The target was a carrier domain-containing protein from Hyphomicrobiales: MSTIRQAVVDILVERGGDPSIDPGEALFTSGRLDSVAAVQIMLVLERDFGIDLAEADFDISRLDTLNDLEQLVSA

The starting antibody Fv, numbered sequentially along each chain, was: VH: QVQLVQSGAEVKKPGASVKVSCKGSGYTFTKYFMHWVRQAPGQRLEWIGEIGPVGIYAKYNQKFKGRVTLTVDISASTAYMELSSLRSEDTAVYYCARNSFIGAQITLDIWGQGTLVTVSS VL: DVVMTQSPLSLPVTPGEPASISCRSSQSLLTSYGKNLLNWYLQKPGQSPQLLIYGASNRASGVPDRFSGSGSGTDFTLKISRVEAEDVGVYYCMQDRQLPYTFGQGTKVEIK

Backbone model:
């Protein structure tokens, strides 16, 4: 995938959801995405963006908005 | 210390409903999904469903469609599972478990002590 | 639903000896990113389940190194290199590849 935004859009479409997303809109805490989608995003982050998510206390809030995800991949 | 403490055992008649509580402490409640799993006597563990940390989102095992409702009360750091139209085969220990997402997976790292629900006529 | 099948269902062991538990899934648990979405849990007598292994082979925090997991795709194994008395209980594999998440039947490990 070419961007983290496109990855999230693809997941939303695959799951029958509205692909329009505001950058600050909650994805998981709002219920737009479920725990399967969270795993899919984590796998994308690791494989496509080289992010190491092997932490004992991983925090879902690091994935909850496009802004969060874009900050994660640009660090 | 991180823990999940569930409400006490319940005895119900067929057709009734039960609501089991699960109070989290020692961690930020709104950072984690809560899952519910049951175990009937002599049977395997069975996933019931999951609820997002603020209670807007829930997904259910279709086996329980229409009979289970998951909710949360953020101010009390408590998740609830309500199962309606109880049958004798619903006799089980019901667990809550939080998902830590360790290893980018569904990793249920902390479990409640379980709540025995007995359904008998 | 993904069907998870464990063998054996009962495993009496002598303390100090190894134990091996098999878990098979009706569909591959291997993702396109090379991870196997398979976990192992232990339920000790009178206790709630506890996470032992995630990703088929990674030990959870605090799990002794006598526990190891292996396998890929549809065939997975949990090994205990030297069984101790505290290892008794029922071991469950769980797939988290797709909804609904499903568990194996359990393998009861007990001291003979």
């Amino acid at each position: 995938m070419s961007t983290i935004r496109q990855a999230v859009v693809d997941i939303l479409v695959e799951r029958g959801g509205d692909p329009s997303i505001d950058p600050g809109e909650a994805l998981f805490t709002s219920g737009r995405l479920d725990s399967v989608a969270a795993v899919q995003i984590m796998l994308v982050l690791e494989r496509d963006f080289g992010i190491d998510l092997a932490e004992a206390d991983f925090d879902i809030s690091r994935l909850d908005t496009l802004n969060d995800l874009e900050q994660l991949v640009s660090a | 210390q991180v823990q999940l403490v569930q409400s006490g055992a319940e005895v119900k008649k067929p057709g009734a409903s039960v609501k089991v509580s699960c109070k989290g402490s020692g961690y930020t409640f709104t950072k984690y999904f809560m899952h519910w799993v049951r175990q009937a006597p002599g049977q395997r563990l069975e996933w019931i469903g999951e609820i997002g940390p603020v209670g807007i989102y829930a997904k259910y095992n279709q086996k329980f469609k229409g009979r289970v409702t998951l909710t949360v009360d953020i101010s009390a750091s408590t998740a609830y599972m309500e199962l309606s139209s109880l049958r004798s085969e619903d006799t089980a220990v019901y667990y809550c478990a939080r998902n830590s997402f360790i290893g980018a997976q569904i990793t249920l790292d902390i479990w409640g002590q379980g709540t025995l629900v007995t359904v008998s006529s | 639903d993904v069907v998870m099948t464990q063998s054996p269902l009962s495993l009496p062991v002598t303390p100090g000896e190894p134990a091996s538990i098999s878990c098979r899934s009706s569909q591959s648990l291997l993702t396109s990113y090379g991870k196997n979405l398979l976990n192992w849990y232990l339920q000790k007598p009178g206790q709630s389940p506890q996470l032992l292994i995630y990703g088929a082979s990674n030990r959870a925090s605090g799990v002794p190194d006598r526990f190891s997991g292996s396998g890929s795709g549809t065939d997975f194994t949990l090994k205990i290199s030297r069984v101790e008395a505290e290892d008794v209980g029922v071991y469950y594999c769980m797939q988290d590849r797709q909804l609904p998440y499903t568990f194996g039947q359990g393998t009861k490990v007990e001291i003979k």

All structures and changes in binding described here were predicted by computer, and none was measured.

The first variant changed heavy-chain isoleucine 106, which rested on target Ser35 and Val39, to leucine. Predicted binding was improved, and this variant became the incumbent. Leucine only grazed those residues, but heavy-chain Gly103 gained a backbone hydrogen bond to target Leu53 while heavy-chain Phe101 left target Phe58. The benefit probably came from a resettling of the loop.

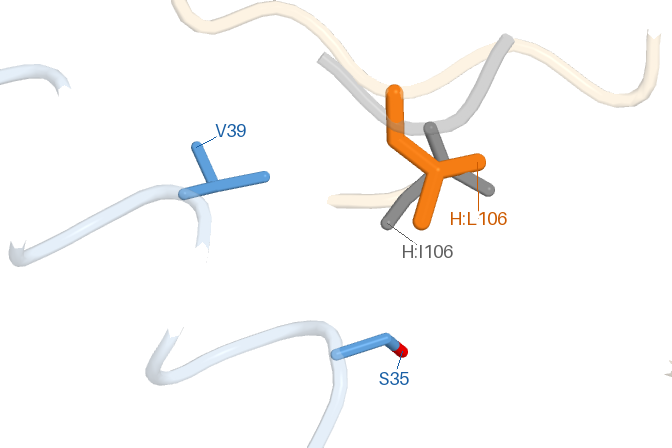
Heavy-chain isoleucine 106 (gray) to leucine (orange), with target Ser35 and Val39 in blue. The close-ups each come from a single predicted structure, whose polar contacts are dashed; the text goes by what most predictions agree on, which may be fewer bonds.

Light-chain aspartate 96, which had no lasting contact with the target, was mutated to threonine. Predicted affinity was higher, and the mutation was kept. Threonine made no steady contact either, so the contacts did not explain the gain.

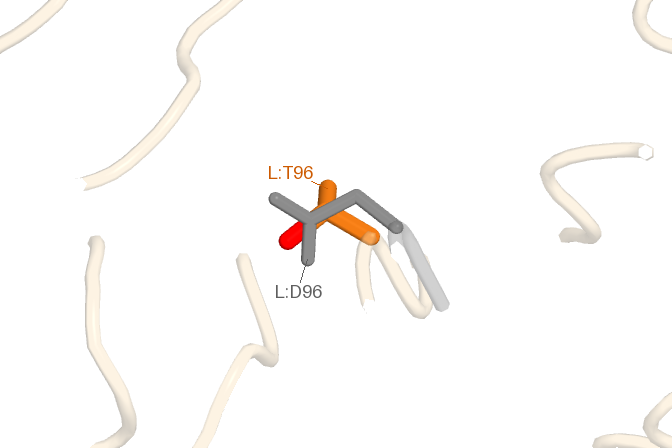
Light-chain aspartate 96 to threonine, with no target residue near enough to draw.

Heavy-chain asparagine 99, which brushed target Ser35, was changed to serine. Predicted binding was essentially unchanged, and the incumbent stayed. The light contact disappeared, as did the backbone hydrogen bonds from heavy-chain Phe101 to target Asp57 and Phe58, suggesting that these were dispensable here.

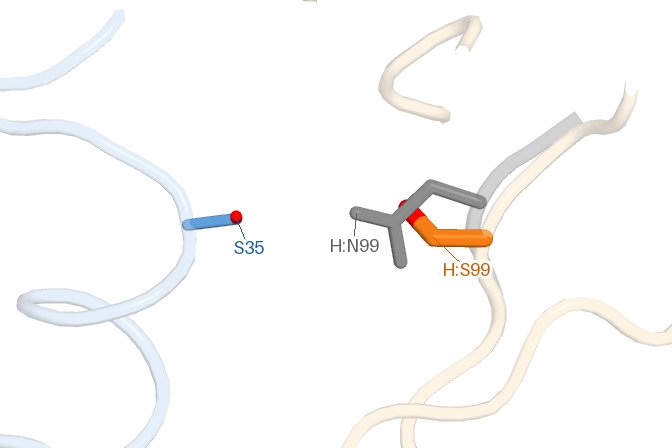
Heavy-chain asparagine 99 to serine, beside target Ser35.

Light-chain arginine 97, at the fringe of target Val36, was mutated to tyrosine. The variant was predicted to bind about as well and was set aside. Tyrosine remained just as peripheral, and a few heavy-chain contacts with target Ala56 and Asp57 lapsed without evident cost.

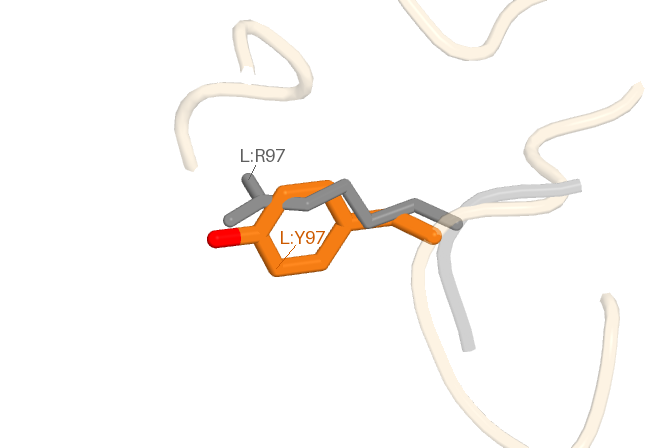
Light-chain arginine 97 to tyrosine, with no target residue within drawing range.

One variant combined heavy-chain alanine 104 to tryptophan with light-chain tyrosine 33 to glutamate. The alanine had touched target Met42 and Leu43, and the tyrosine target Leu43, Val44 and Arg47. The modelled interaction got much weaker, and both mutations were dropped. Tryptophan spread across target Met42, Glu46 and Asp52 through Ala54, while glutamate lost Val44. Crowding by the indole or loss of aromatic packing could have been responsible, but the two were not separated.

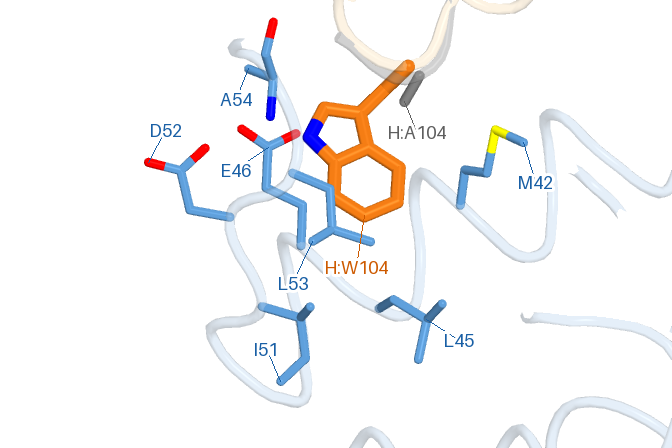
Heavy-chain alanine 104 to tryptophan, among target residues including Met42, Glu46 and Leu53.

Heavy-chain histidine 35, in marginal contact with target Ser35, was changed to serine. Predicted binding was reduced, so histidine was retained. Serine made no lasting target contact, although heavy-chain Arg98 gained a salt bridge to target Asp57. The histidine ring may have supported the antibody's own binding surface.

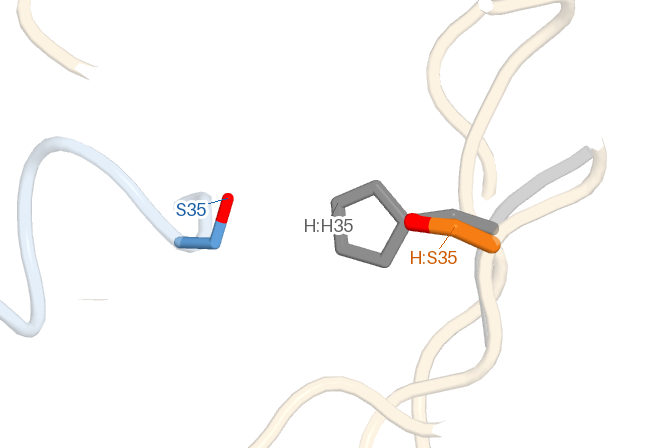
Heavy-chain histidine 35 to serine, near target Ser35.

Heavy-chain alanine 104, lying against target Met42 and Leu43, was next mutated to asparagine. This was predicted to destabilize the complex and was not kept. Asparagine hydrogen-bonded to target Glu46 and the Leu53 backbone, but heavy-chain Phe101 and Gly103 lost their backbone bonds to the target. The larger polar side chain apparently made its bonds at the expense of the loop's overall fit.

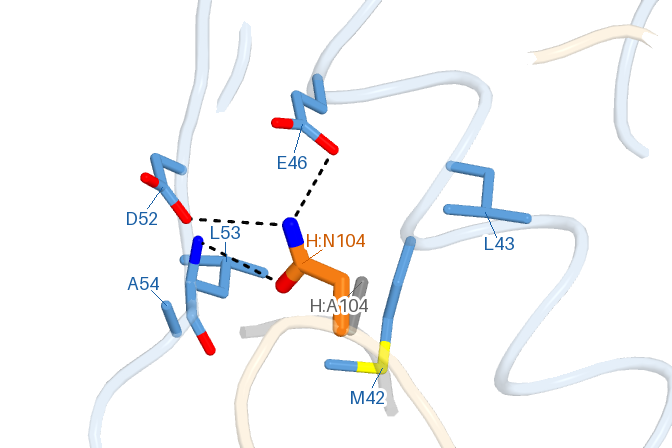
Heavy-chain alanine 104 to asparagine, with target residues including Met42, Glu46 and Leu53.

Two heavy-chain mutations came together, glutamate 50 to tyrosine and glycine 103 to tyrosine. The glutamate, though near the like charge of target Asp34, had hydrogen-bonded to the side chain and backbone of target Ser35, and the glycine to the backbone of target Leu53. Predicted affinity was far lower, and the incumbent stood. The variant could not be placed reliably on the target. Losing the Ser35 bonds was a plausible cause, but neither mutation could be blamed individually.

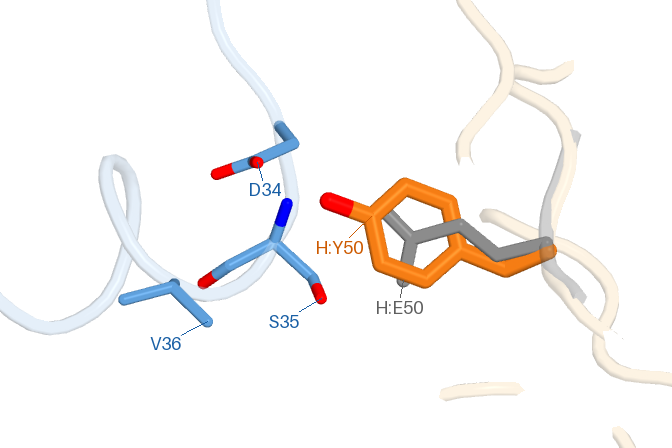
Heavy-chain glutamate 50 to tyrosine, overlaid on the incumbent's pose beside target Asp34, Ser35 and Val36.

Heavy-chain arginine 98, which lightly touched target Asp57, was changed to phenylalanine. The variant was predicted to bind much worse and was discarded. Its position on the target was uncertain. Arginine may have mattered by complementing the acidic target loop or by supporting the base of its own loop.

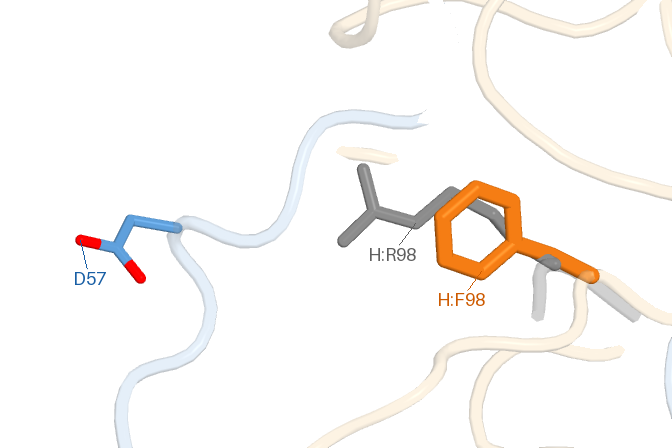
Heavy-chain arginine 98 to phenylalanine, with target Asp57.

Heavy-chain leucine 106, skimming target Ser35 and Val39, was returned to isoleucine. Predicted binding was sharply reduced, so leucine stayed. Isoleucine packed more closely on both residues, yet heavy-chain Tyr32 and Phe101 lost contacts at target Asp57 and Phe58. As in the first variant, branching next to the backbone seemed to suit this loop less well.

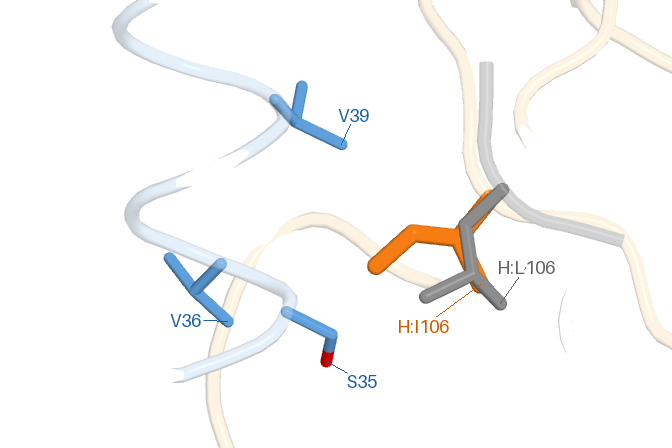
Heavy-chain leucine 106 to isoleucine, facing target Ser35, Val36 and Val39.

Another variant paired light-chain arginine 97 to leucine with light-chain tyrosine 101 to leucine. The arginine had grazed target Val36, while the tyrosine had packed against it and hydrogen-bonded to target Ser35. The modelled interaction got stronger, and both mutations joined the incumbent. Each leucine only brushed Val36, but heavy-chain Phe101 and Leu106 now packed against Ser35. Closer heavy-chain seating may have outweighed the lost bond, though the credit belonged to the pair.

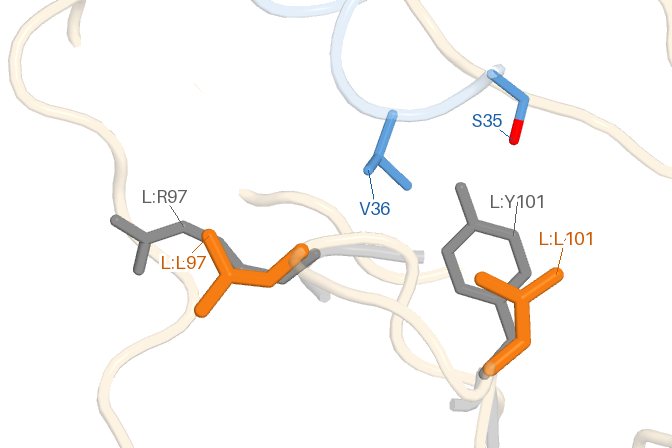
Light-chain tyrosine 101 to leucine and arginine 97 to leucine, with target Ser35 and Val36.

Heavy-chain valine 54, which leaned on target Thr29, was mutated to glycine. This was predicted to stabilize the complex and was carried forward. Glycine scarcely reached Thr29, but heavy-chain Pro53 now met target Phe28 and heavy-chain Tyr57 met Thr29. Removing the side chain probably let this loop settle closer, despite some lost packing at target Ser35 and Asp59.

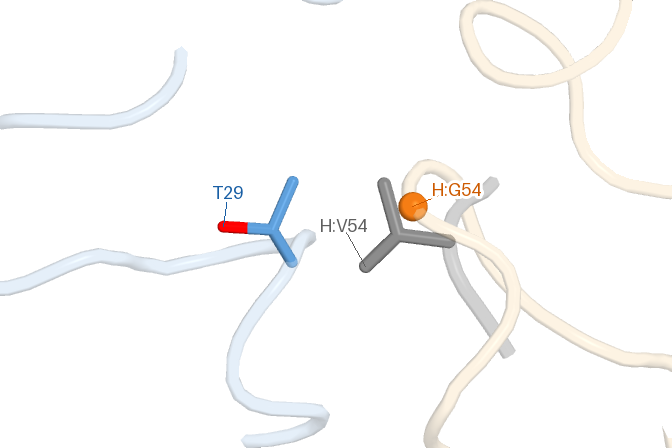
Heavy-chain valine 54 to glycine, next to target Thr29.

Heavy-chain alanine 104, still against target Met42 and Leu43, was changed to glycine. Predicted affinity was similar, and alanine remained. Glycine made only faint contact with target Val39, Met42 and Leu53, suggesting that smallness mattered more here than the methyl group's packing.

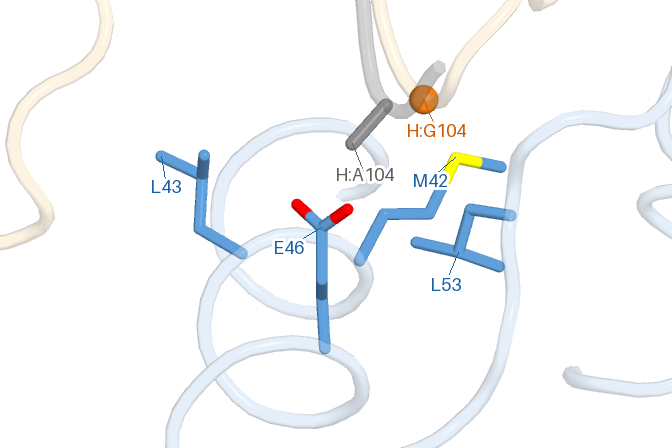
Heavy-chain alanine 104 to glycine, with target Met42, Leu43, Glu46 and Leu53.

Heavy-chain tyrosine 57, which covered target Thr29, Ser30 and Gly31, was mutated to valine. The modelled interaction held about steady, leaving the incumbent in place. Valine still reached Ser30 and Gly31, while heavy-chain Lys59 traded its salt bridge with target Asp34 for a hydrogen bond to the Gly31 backbone. The aromatic ring appeared unnecessary.

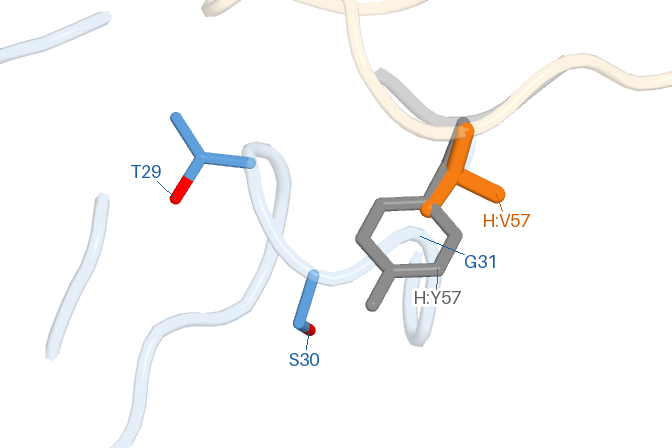
Heavy-chain tyrosine 57 to valine, along target Thr29, Ser30 and Gly31.

Heavy-chain phenylalanine 33, nestled against target Phe28, Asp34 and Ser35, was changed to methionine. The variant was predicted to bind worse and was dropped. Methionine kept Phe28 and Ser35 but lost Asp34, while heavy-chain Pro53 left Phe28 and heavy-chain Lys59 lost its salt bridge. A rigid ring likely organized this patch better than a flexible chain.

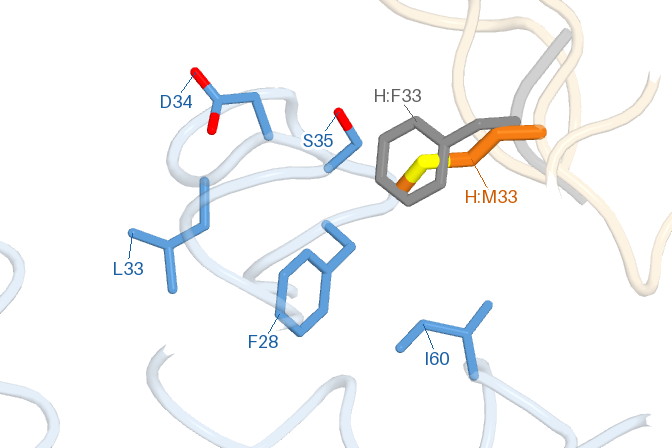
Heavy-chain phenylalanine 33 to methionine, among target residues including Phe28, Asp34 and Ser35.

Heavy-chain glycine 103, bonded backbone to backbone with target Leu53, was mutated to arginine. Predicted binding was about the same, so glycine stayed. Arginine preserved that bond and added packing on target Ala54, while heavy-chain Phe101 lost its bond to target Asp57. The position evidently had room for a long, flexible side chain.

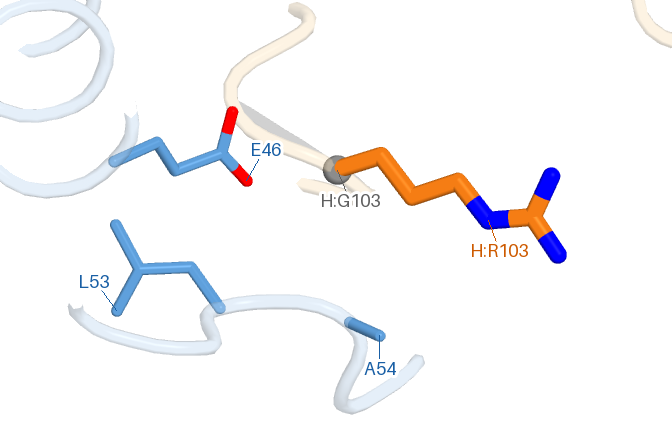
Heavy-chain glycine 103 to arginine, near target Glu46, Leu53 and Ala54.

Heavy-chain tyrosine 57 to histidine was combined with light-chain lysine 35 to asparagine. The tyrosine had lain along target Thr29 through Gly31, and the lysine had touched target Leu43 and formed a salt bridge with target Glu46. Predicted affinity hardly moved, and neither mutation was adopted. Histidine left Thr29 but hydrogen-bonded to the Ser30 backbone, and asparagine kept Leu43 without the salt bridge. The effects may have been small or may have cancelled.

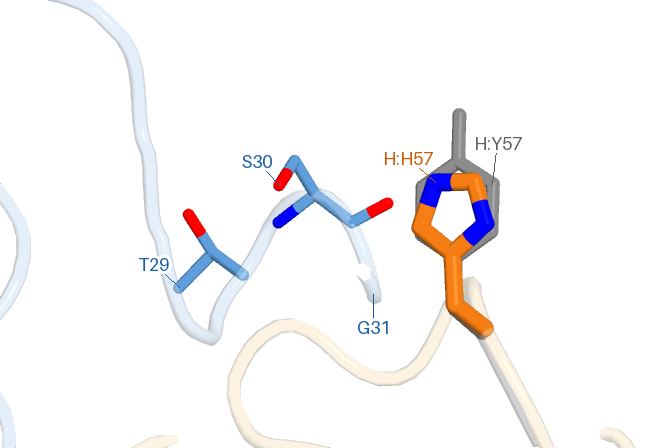
Heavy-chain tyrosine 57 to histidine, beside target Thr29, Ser30 and Gly31.

The best design of the series carried heavy-chain Gly54 and Leu106 with light-chain Thr96, Leu97 and Leu101. Its interface was modelled with confidence, and it was predicted to bind far better than the start: VH: QVQLVQSGAEVKKPGASVKVSCKGSGYTFTKYFMHWVRQAPGQRLEWIGEIGPGGIYAKYNQKFKGRVTLTVDISASTAYMELSSLRSEDTAVYYCARNSFIGAQLTLDIWGQGTLVTVSS VL: DVVMTQSPLSLPVTPGEPASISCRSSQSLLTSYGKNLLNWYLQKPGQSPQLLIYGASNRASGVPDRFSGSGSGTDFTLKISRVEAEDVGVYYCMQTLQLPLTFGQGTKVEIK

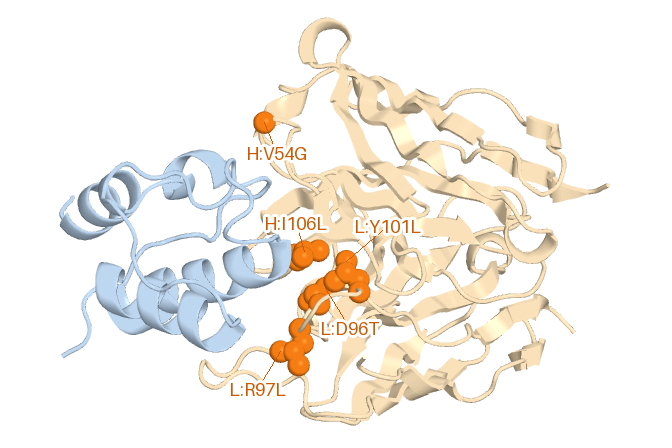
The final complex, with the target pale blue, the antibody pale orange and side chains differing from the start as orange spheres.

Overall, the predictions favored hydrophobic cover for the target helix bearing Val39, Met42 and Leu43, supplied by heavy-chain Phe101, Ala104 and Leu106 and light-chain Tyr33. They also favored an aromatic ring at heavy-chain 33 against target Phe28. Polar contacts surrounded this packing: heavy-chain Glu50 bonded to target Ser35, heavy-chain Arg98 and Lys31 paired with target Asp57 and Asp59, and the backbone of heavy-chain 101 and 103 bonded to the target's loop.

The preferred residues were small at heavy-chain 54 and 104, leucine at heavy-chain 106, threonine at light-chain 96, and leucines together at light-chain 97 and 101, while heavy-chain 57 tolerated variety. On the heavy chain, the predictions argued against isoleucine at 106, larger side chains at 104, methionine at 33, serine at 35, phenylalanine at 98, and paired tyrosines at 50 and 103. They appeared to reward the fit of whole loops more than extra contacts from any one side chain.